# Mutating a minibinder against an AP-3 complex subunit sigma-like protein

The target is the AP-3 complex subunit sigma-like protein of Cucurbita, or possibly one domain of it.

Target sequence: MIRAVIVMNTQGKPRFAKFYDFQPIEKQLELIRSVYGVLCSRAENVSNFVEAESIFGPDSRLVYKHFATLYFVFVFNSSENELAMLDLIQG

Starting binder sequence: SDEIERAIREVRRAIRKIRSAARKARKRSKESRRQLMKLIWEALKAIVRLIEVLDAEEKKGKASEEEEKEAEEALERFFDAILFILAQLQ

Folding the sequences together gives this model.
Amino acid sequence: MIRAVIVMNTQGKPRFAKFYDFQPIEKQLELIRSVYGVLCSRAENVSNFVEAESIFGPDSRLVYKHFATLYFVFVFNSSENELAMLDLIQG
Amino acid sequence: SDEIERAIREVRRAIRKIRSAARKARKRSKESRRQLMKLIWEALKAIVRLIEVLDAEEKKGKASEEEEKEAEEALERFFDAILFILAQLQ
């Protein structure tokens, strides 16, 4: 299951976010800030898959793509097909 | 503004191409998957341009709430299409 989709710029400003499980707005902003903190420190040549339990709780991972001036982020649980997610971000 | 409206139209056109290709895609065809990924990448470029135009127009005070709502709806439609494609690839 996809839990969230987030688009943010390289300075961490969210341009789009949709959470598919209920989250109050203050928590959504906190989650987005935490995601940015992880993404902005990663090198270009590391895996685009991140274990996200520290941010989103149990059974949570995310995948991201840094494209042009934006990060595109998909948060998901173990029911999602990782090979399909990998195909999406690799193009 | 005309710049925002044009950028939204480009995103909407890119989404329509994705949806059309998804309807015509043959199951487990490498050619169909490559076409879909190419169209998704073109839509990402259009989304980047929309966000850049929105950012520029917001600094000028020219971006209306209606235009911002239309842009958000276009982004939501894009991700709905992506989730639909992901479900089909499983």

All structures here are computed rather than measured, so read every effect on binding as a prediction.

## Methionine 37 to isoleucine

The first variant changes methionine 37 to isoleucine in the binder's second helix, where the methionine rests against the target's Asp87. The mutation is predicted to be harmless but brings no gain. Ile37 makes no consistent contact, and the binder's Gln90 lets go of target residues Glu80 and Asn81, so these contacts appear dispensable. The starting design remains the parent sequence, on which the next variant is built.

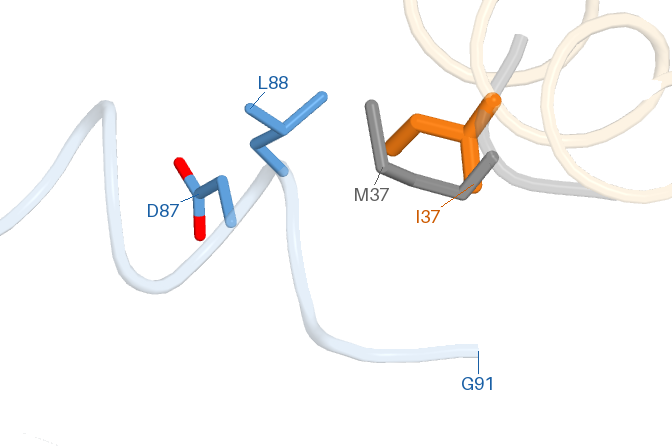
Methionine 37 to isoleucine near Asp87, Leu88 and Gly91, with the old side chain in gray, the new one in orange and target residues in blue. The close-ups each come from a single predicted structure, whose polar contacts are dashed; the discussion ignores those that don't recur across predictions.

## Glutamate 52 to threonine

Also in the second helix, Glu52 only grazes the target's Thr69. Changing glutamate 52 to threonine is predicted to be neutral, and the variant is set aside. The shorter, uncharged side chain grazes the same residue, suggesting that the charge contributes little.

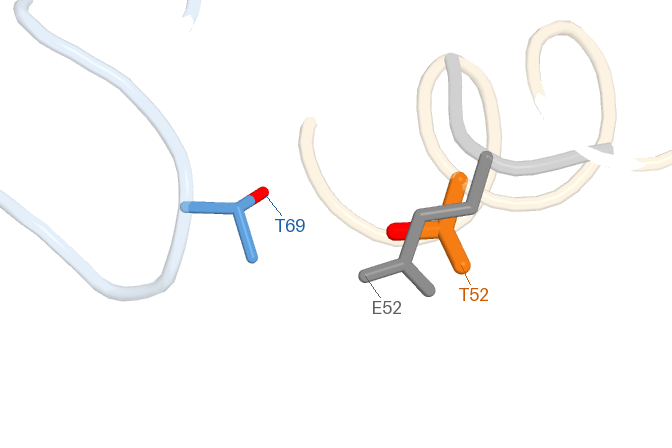
Glutamate 52 to threonine beside the target's Thr69.

## Leucine 75 to phenylalanine

In the binder's third helix, Leu75 lies against Phe16 on a target strand. The mutation of leucine 75 to phenylalanine is predicted to be harmful, so leucine stays. The new ring still meets Phe16, while the binder's Gln90 loses its hydrogen bond to Glu80. That bond also disappears without penalty in the first variant, so a poor fit of the bulky, rigid ring is the likelier cause.

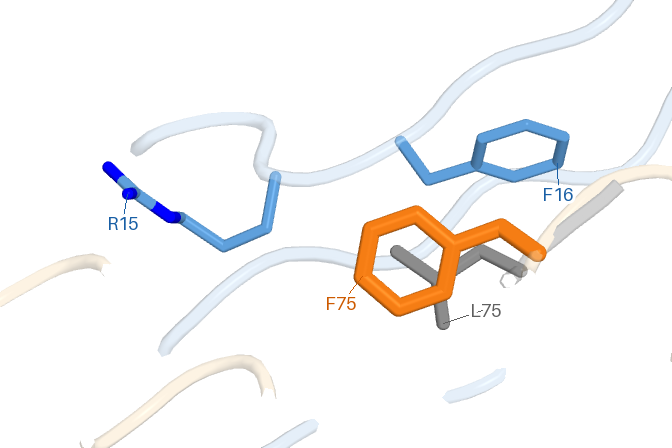
Leucine 75 to phenylalanine with the target's Arg15 and Phe16.

## Glutamate 52 to glutamine

Changing glutamate 52 to glutamine removes the charge but preserves the length of the side chain that brushes the target's Thr69. The prediction is that this is harmless, with no benefit to carry forward. Gln52 skims Thr69 too, and the binder's Gln90 again loses its bond to Glu80. Position 52 seems too peripheral for either substitution to matter.

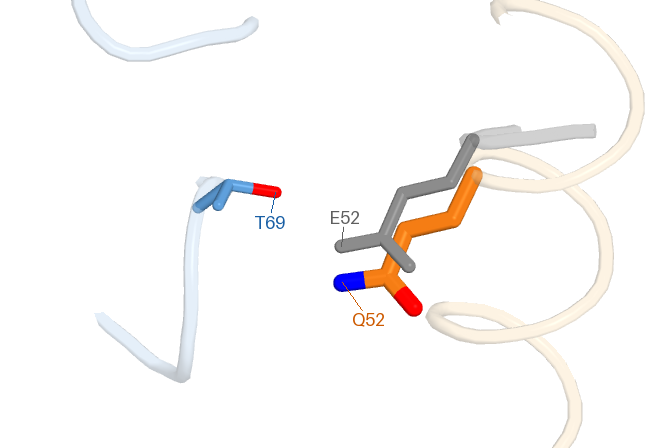
Glutamate 52 to glutamine beside the target's Thr69.

## Leucine 86 to isoleucine

Late in the third helix, Leu86 sits against the target's helical residues Ala84 and Leu88. Mutating leucine 86 to isoleucine is predicted to be neutral, leaving the parent sequence as it is. Ile86 keeps Leu88 and trades Ala84 for Met85, and the bond from the binder's Gln90 to Glu80 lapses. One hydrophobic contact probably compensates for the other.

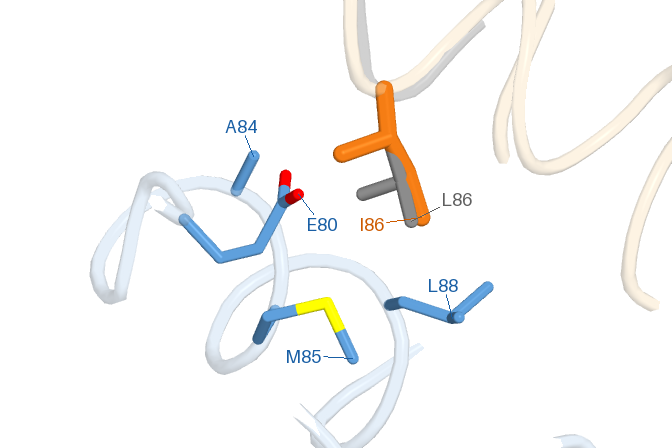
Leucine 86 to isoleucine among the target's Glu80, Ala84, Met85 and Leu88.

## Leucine 75 to methionine

This variant changes leucine 75 to methionine, at the binder position that leans on the target's Phe16. It is predicted to be helpful and becomes the parent sequence. Met75 retains that partner, although the binder's Arg33 loses its salt bridge to Asp87. No new partner explains the gain, but a flexible, unbranched side chain may settle against Phe16 more easily than branched leucine or rigid phenylalanine.

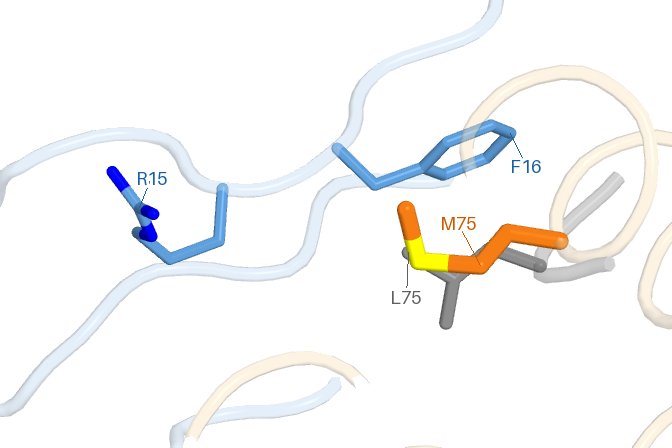
Leucine 75 to methionine with the target's Arg15 and Phe16.

## Valine 48 to phenylalanine

Val48, in the second helix, touches a hydrophobic patch formed by the target's Phe67, Ala68, Leu70 and Phe72. The mutation of valine 48 to phenylalanine is predicted to be harmless, though no improvement, and is not kept. Phe48 reaches all of these except Phe72, and the binder's Met37 regains contact with Asp87. The patch apparently accepts a larger nonpolar group without rewarding it.

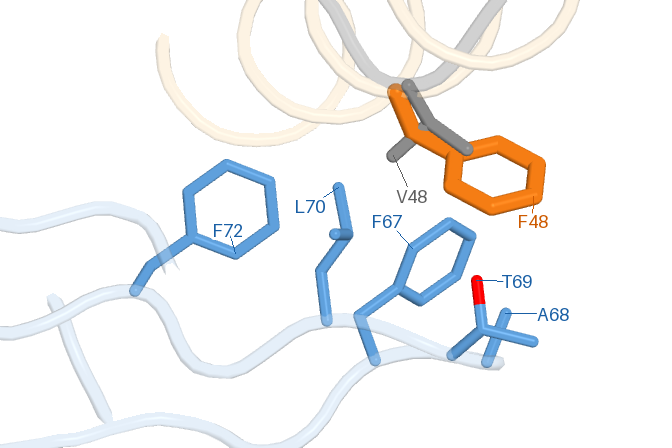
Valine 48 to phenylalanine with the target's Phe67, Ala68, Leu70 and Phe72.

## Lysine 45 to tryptophan

One helical turn earlier, the binder's Lys45 lies along the target's Phe67. Changing lysine 45 to tryptophan is predicted to be neutral, so lysine remains. The indole ring touches Ala68 as well as Phe67. The aliphatic stem of lysine may already cover this surface adequately.

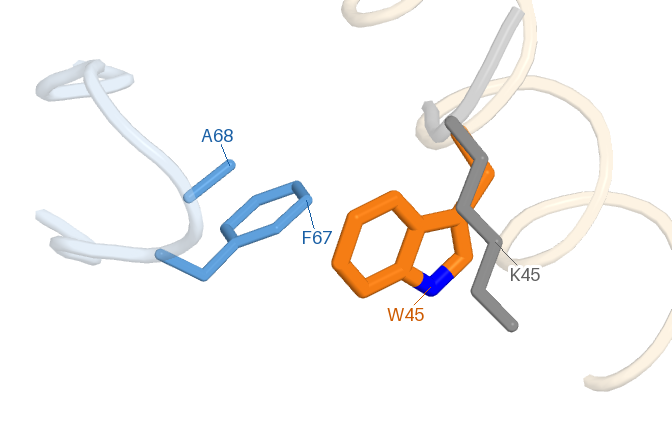
Lysine 45 to tryptophan beside the target's Phe67 and Ala68.

## Leucine 86 to methionine

In the current parent sequence, Leu86 makes only glancing contact with the target's Leu88. The variant with leucine 86 to methionine is predicted to be harmless, offering no advantage, and is not adopted. Met86 nestles against both Ala84 and Leu88. Together with the isoleucine result, this suggests that several medium-sized hydrophobic side chains serve equally well.

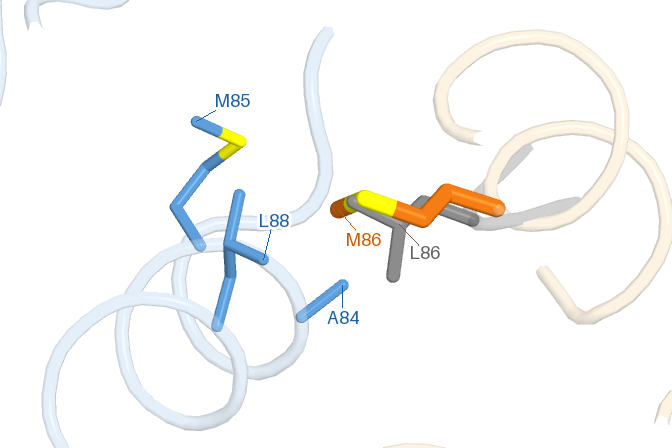
Leucine 86 to methionine with the target's Ala84, Met85 and Leu88.

## Methionine 37 to isoleucine, with Met75 present

The mutation of methionine 37 to isoleucine now enters a binder carrying Met75, in which Met37 scarcely reaches the target's Asp87. Here it is predicted to be helpful, and it joins the parent sequence. Ile37 only brushes Asp87 and Gly91, but the binder's Arg33 recovers its salt bridge to Asp87. The benefit may therefore be indirect: the starting design already has that bridge, which could explain why the same mutation gains nothing there.

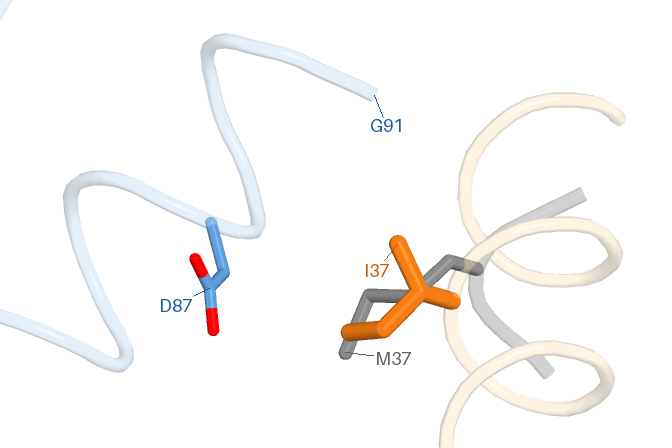
Methionine 37 to isoleucine near the target's Asp87 and Gly91.

## Glutamate 76 to asparagine

Glu76, in the third helix, rests on the target's Phe16 and Lys18 and forms a salt bridge with the lysine. Mutating glutamate 76 to asparagine is predicted to be neutral, and the parent sequence stands. Asn76 keeps both partners, with a hydrogen bond replacing the bridge, while the binder's Glu72 leaves Phe16. A negative charge seems unnecessary here.

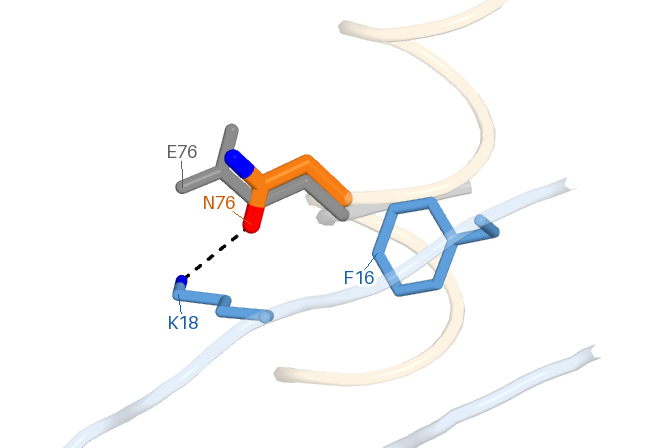
Glutamate 76 to asparagine with the target's Phe16 and Lys18.

## Isoleucine 51 to threonine

The second helix places Ile51 against the target's Arg15 and Leu70. A change of isoleucine 51 to threonine is predicted to be harmless, without a gain that would keep it. Thr51 holds the same partners, and the binder's Glu58 gains a salt bridge to Lys13. With a charged neighbor as well as a nonpolar one, this site plausibly tolerates a hydroxyl group.

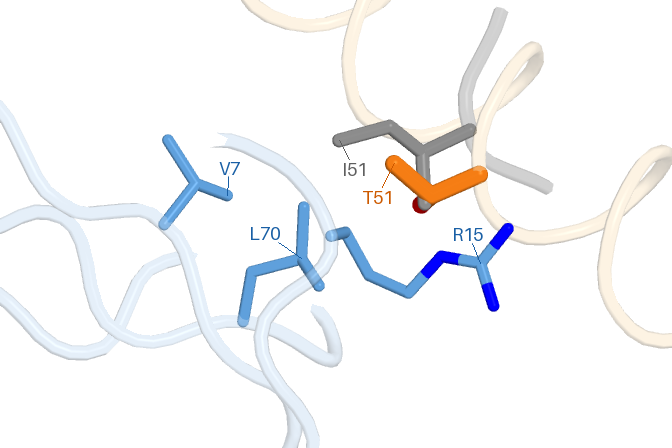
Isoleucine 51 to threonine with the target's Val7, Arg15 and Leu70.

## Glutamate 76 to serine

Changing glutamate 76 to serine shortens the binder side chain that touches the target's Phe16 and pairs with Lys18. The mutation is predicted to be helpful and is carried forward. Ser76 still meets Phe16 and hydrogen bonds to Lys18, though it no longer lies along the lysine. The binder's Leu86 also gains contact with Ala84. A very small polar residue may let the third helix seat more closely than glutamate or asparagine allows.

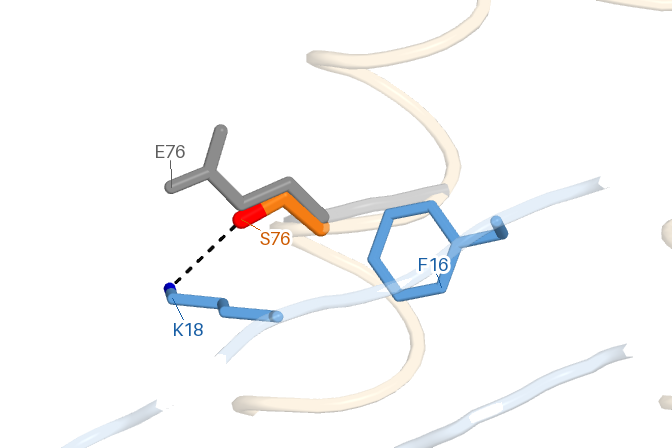
Glutamate 76 to serine with the target's Phe16 and Lys18.

## Leucine 89 to serine

In the binder's terminal loop, Leu89 makes a backbone hydrogen bond with the target's Asn81. The mutation of leucine 89 to serine is predicted to be neutral and is left behind. Ser89 has no lasting partner, and the binder's Leu86 slips off Ala84. Contacts at this end of the chain appear to count for little.

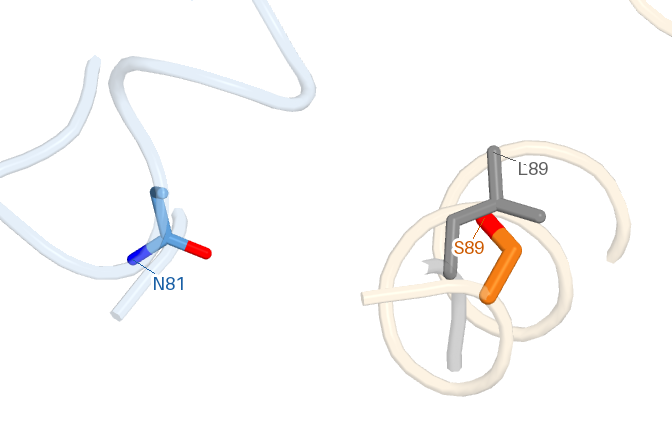
Leucine 89 to serine near the target's Asn81.

## Alanine 87 to leucine

At the end of the third helix, Ala87 lightly touches the target's Glu80 and Asn81. Changing alanine 87 to leucine is predicted to be harmless but no better, so alanine stays. Leu87 meets Ile2 and Asn81, and the binder's Gln90 reaches Ala84 and hydrogen bonds to the backbone of Glu80. However, the binder's Leu83 loses Ile2, so the gains may partly just replace existing packing.

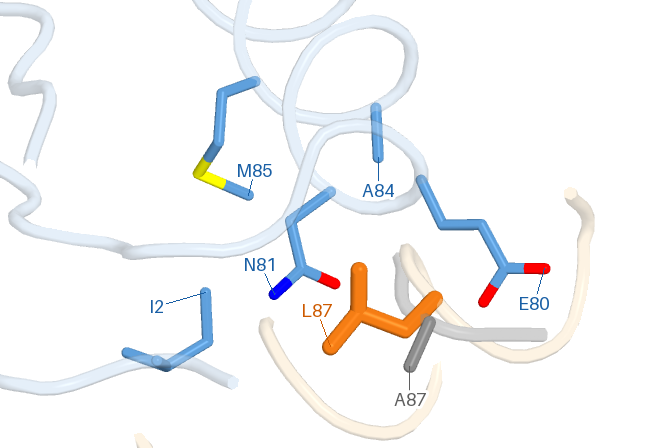
Alanine 87 to leucine among the target's Ile2, Glu80, Asn81 and Ala84.

## Serine 76 to glutamine

The binder's Ser76 touches the target's Phe16 and hydrogen bonds to Lys18. Mutating serine 76 to glutamine is predicted to be harmful, and serine is retained. Gln76 keeps Phe16 but not the bond. In addition, the binder's Asp80 loses its salt bridge to Lys18, and Leu86 loses Ala84. A long side chain without glutamate's charge may crowd the lysine while failing to hold it.

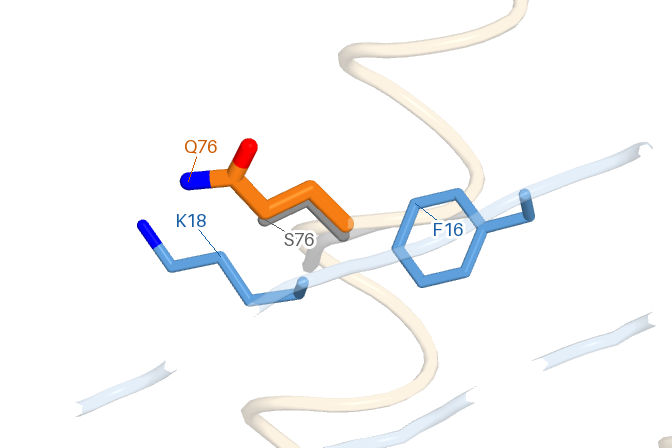
Serine 76 to glutamine with the target's Phe16 and Lys18.

## Valine 48 to threonine

The binder's Val48 now contacts the target's Phe67, Ala68 and Phe72. Changing valine 48 to threonine preserves the shape but swaps a methyl for a hydroxyl. This is predicted to be harmful, so valine stays. Thr48 touches only Leu70, while the binder's Trp41 loses Phe72 and Leu86 loses Leu88. Since phenylalanine is tolerated here, polarity is probably the problem.

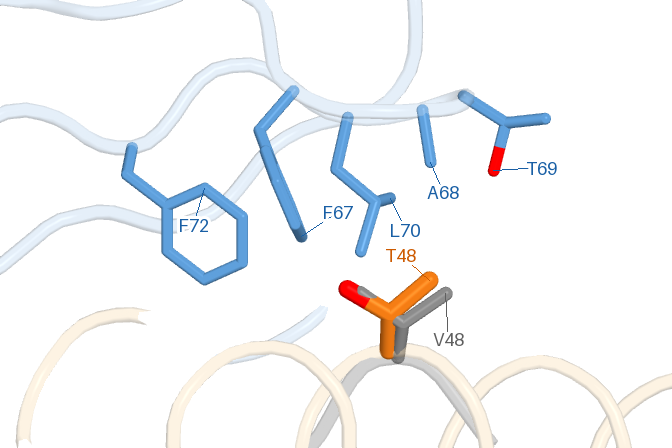
Valine 48 to threonine with the target's Phe67, Ala68, Leu70 and Phe72.

## What this target wants from a binder

The best design combines leucine 75 to methionine, methionine 37 to isoleucine and glutamate 76 to serine. It is predicted to be far better than the starting design, with a confidently modeled interface.

Final binder sequence: SDEIERAIREVRRAIRKIRSAARKARKRSKESRRQLIKLIWEALKAIVRLIEVLDAEEKKGKASEEEEKEAEEAMSRFFDAILFILAQLQ

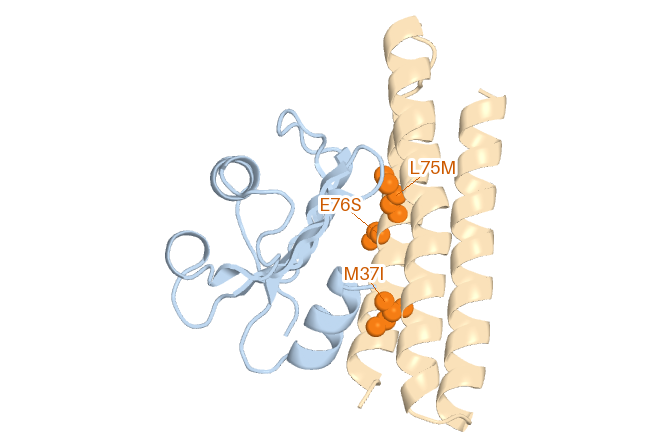
The final complex, with the target in pale blue, the binder in pale orange and side chains that differ from the start as orange spheres.

The predictions favor a hydrophobic face spread over two binder helices. In the second, Trp41, Leu44, Ile47 and Val48 gather around the target's Phe72, with Trp41 and Val48 also covering Phe67. In the third, Phe79 meets the target's Val5, Val7, Phe16, Phe72 and Phe74, while Leu83 covers Ile2, Tyr20 and Phe74. Of these binder positions, only 48 is mutated here, so the importance of the rest is inferred from their contacts.

Charged pairs border this face: binder Arg33 with target Asp87, binder Asp55 and Glu58 with target Arg15, and binder Asp80 with target Lys18.

Among the residues tried, the predictions favor flexible methionine at binder position 75, small polar serine at 76, a nonpolar side chain at 48, and isoleucine at 37 once Met75 is present. They disfavor phenylalanine at 75, glutamine at 76 and threonine at 48. Positions 45, 51, 52, 86, 87 and 89 tolerate the substitutions tested, and extra contacts there bring no predicted gain.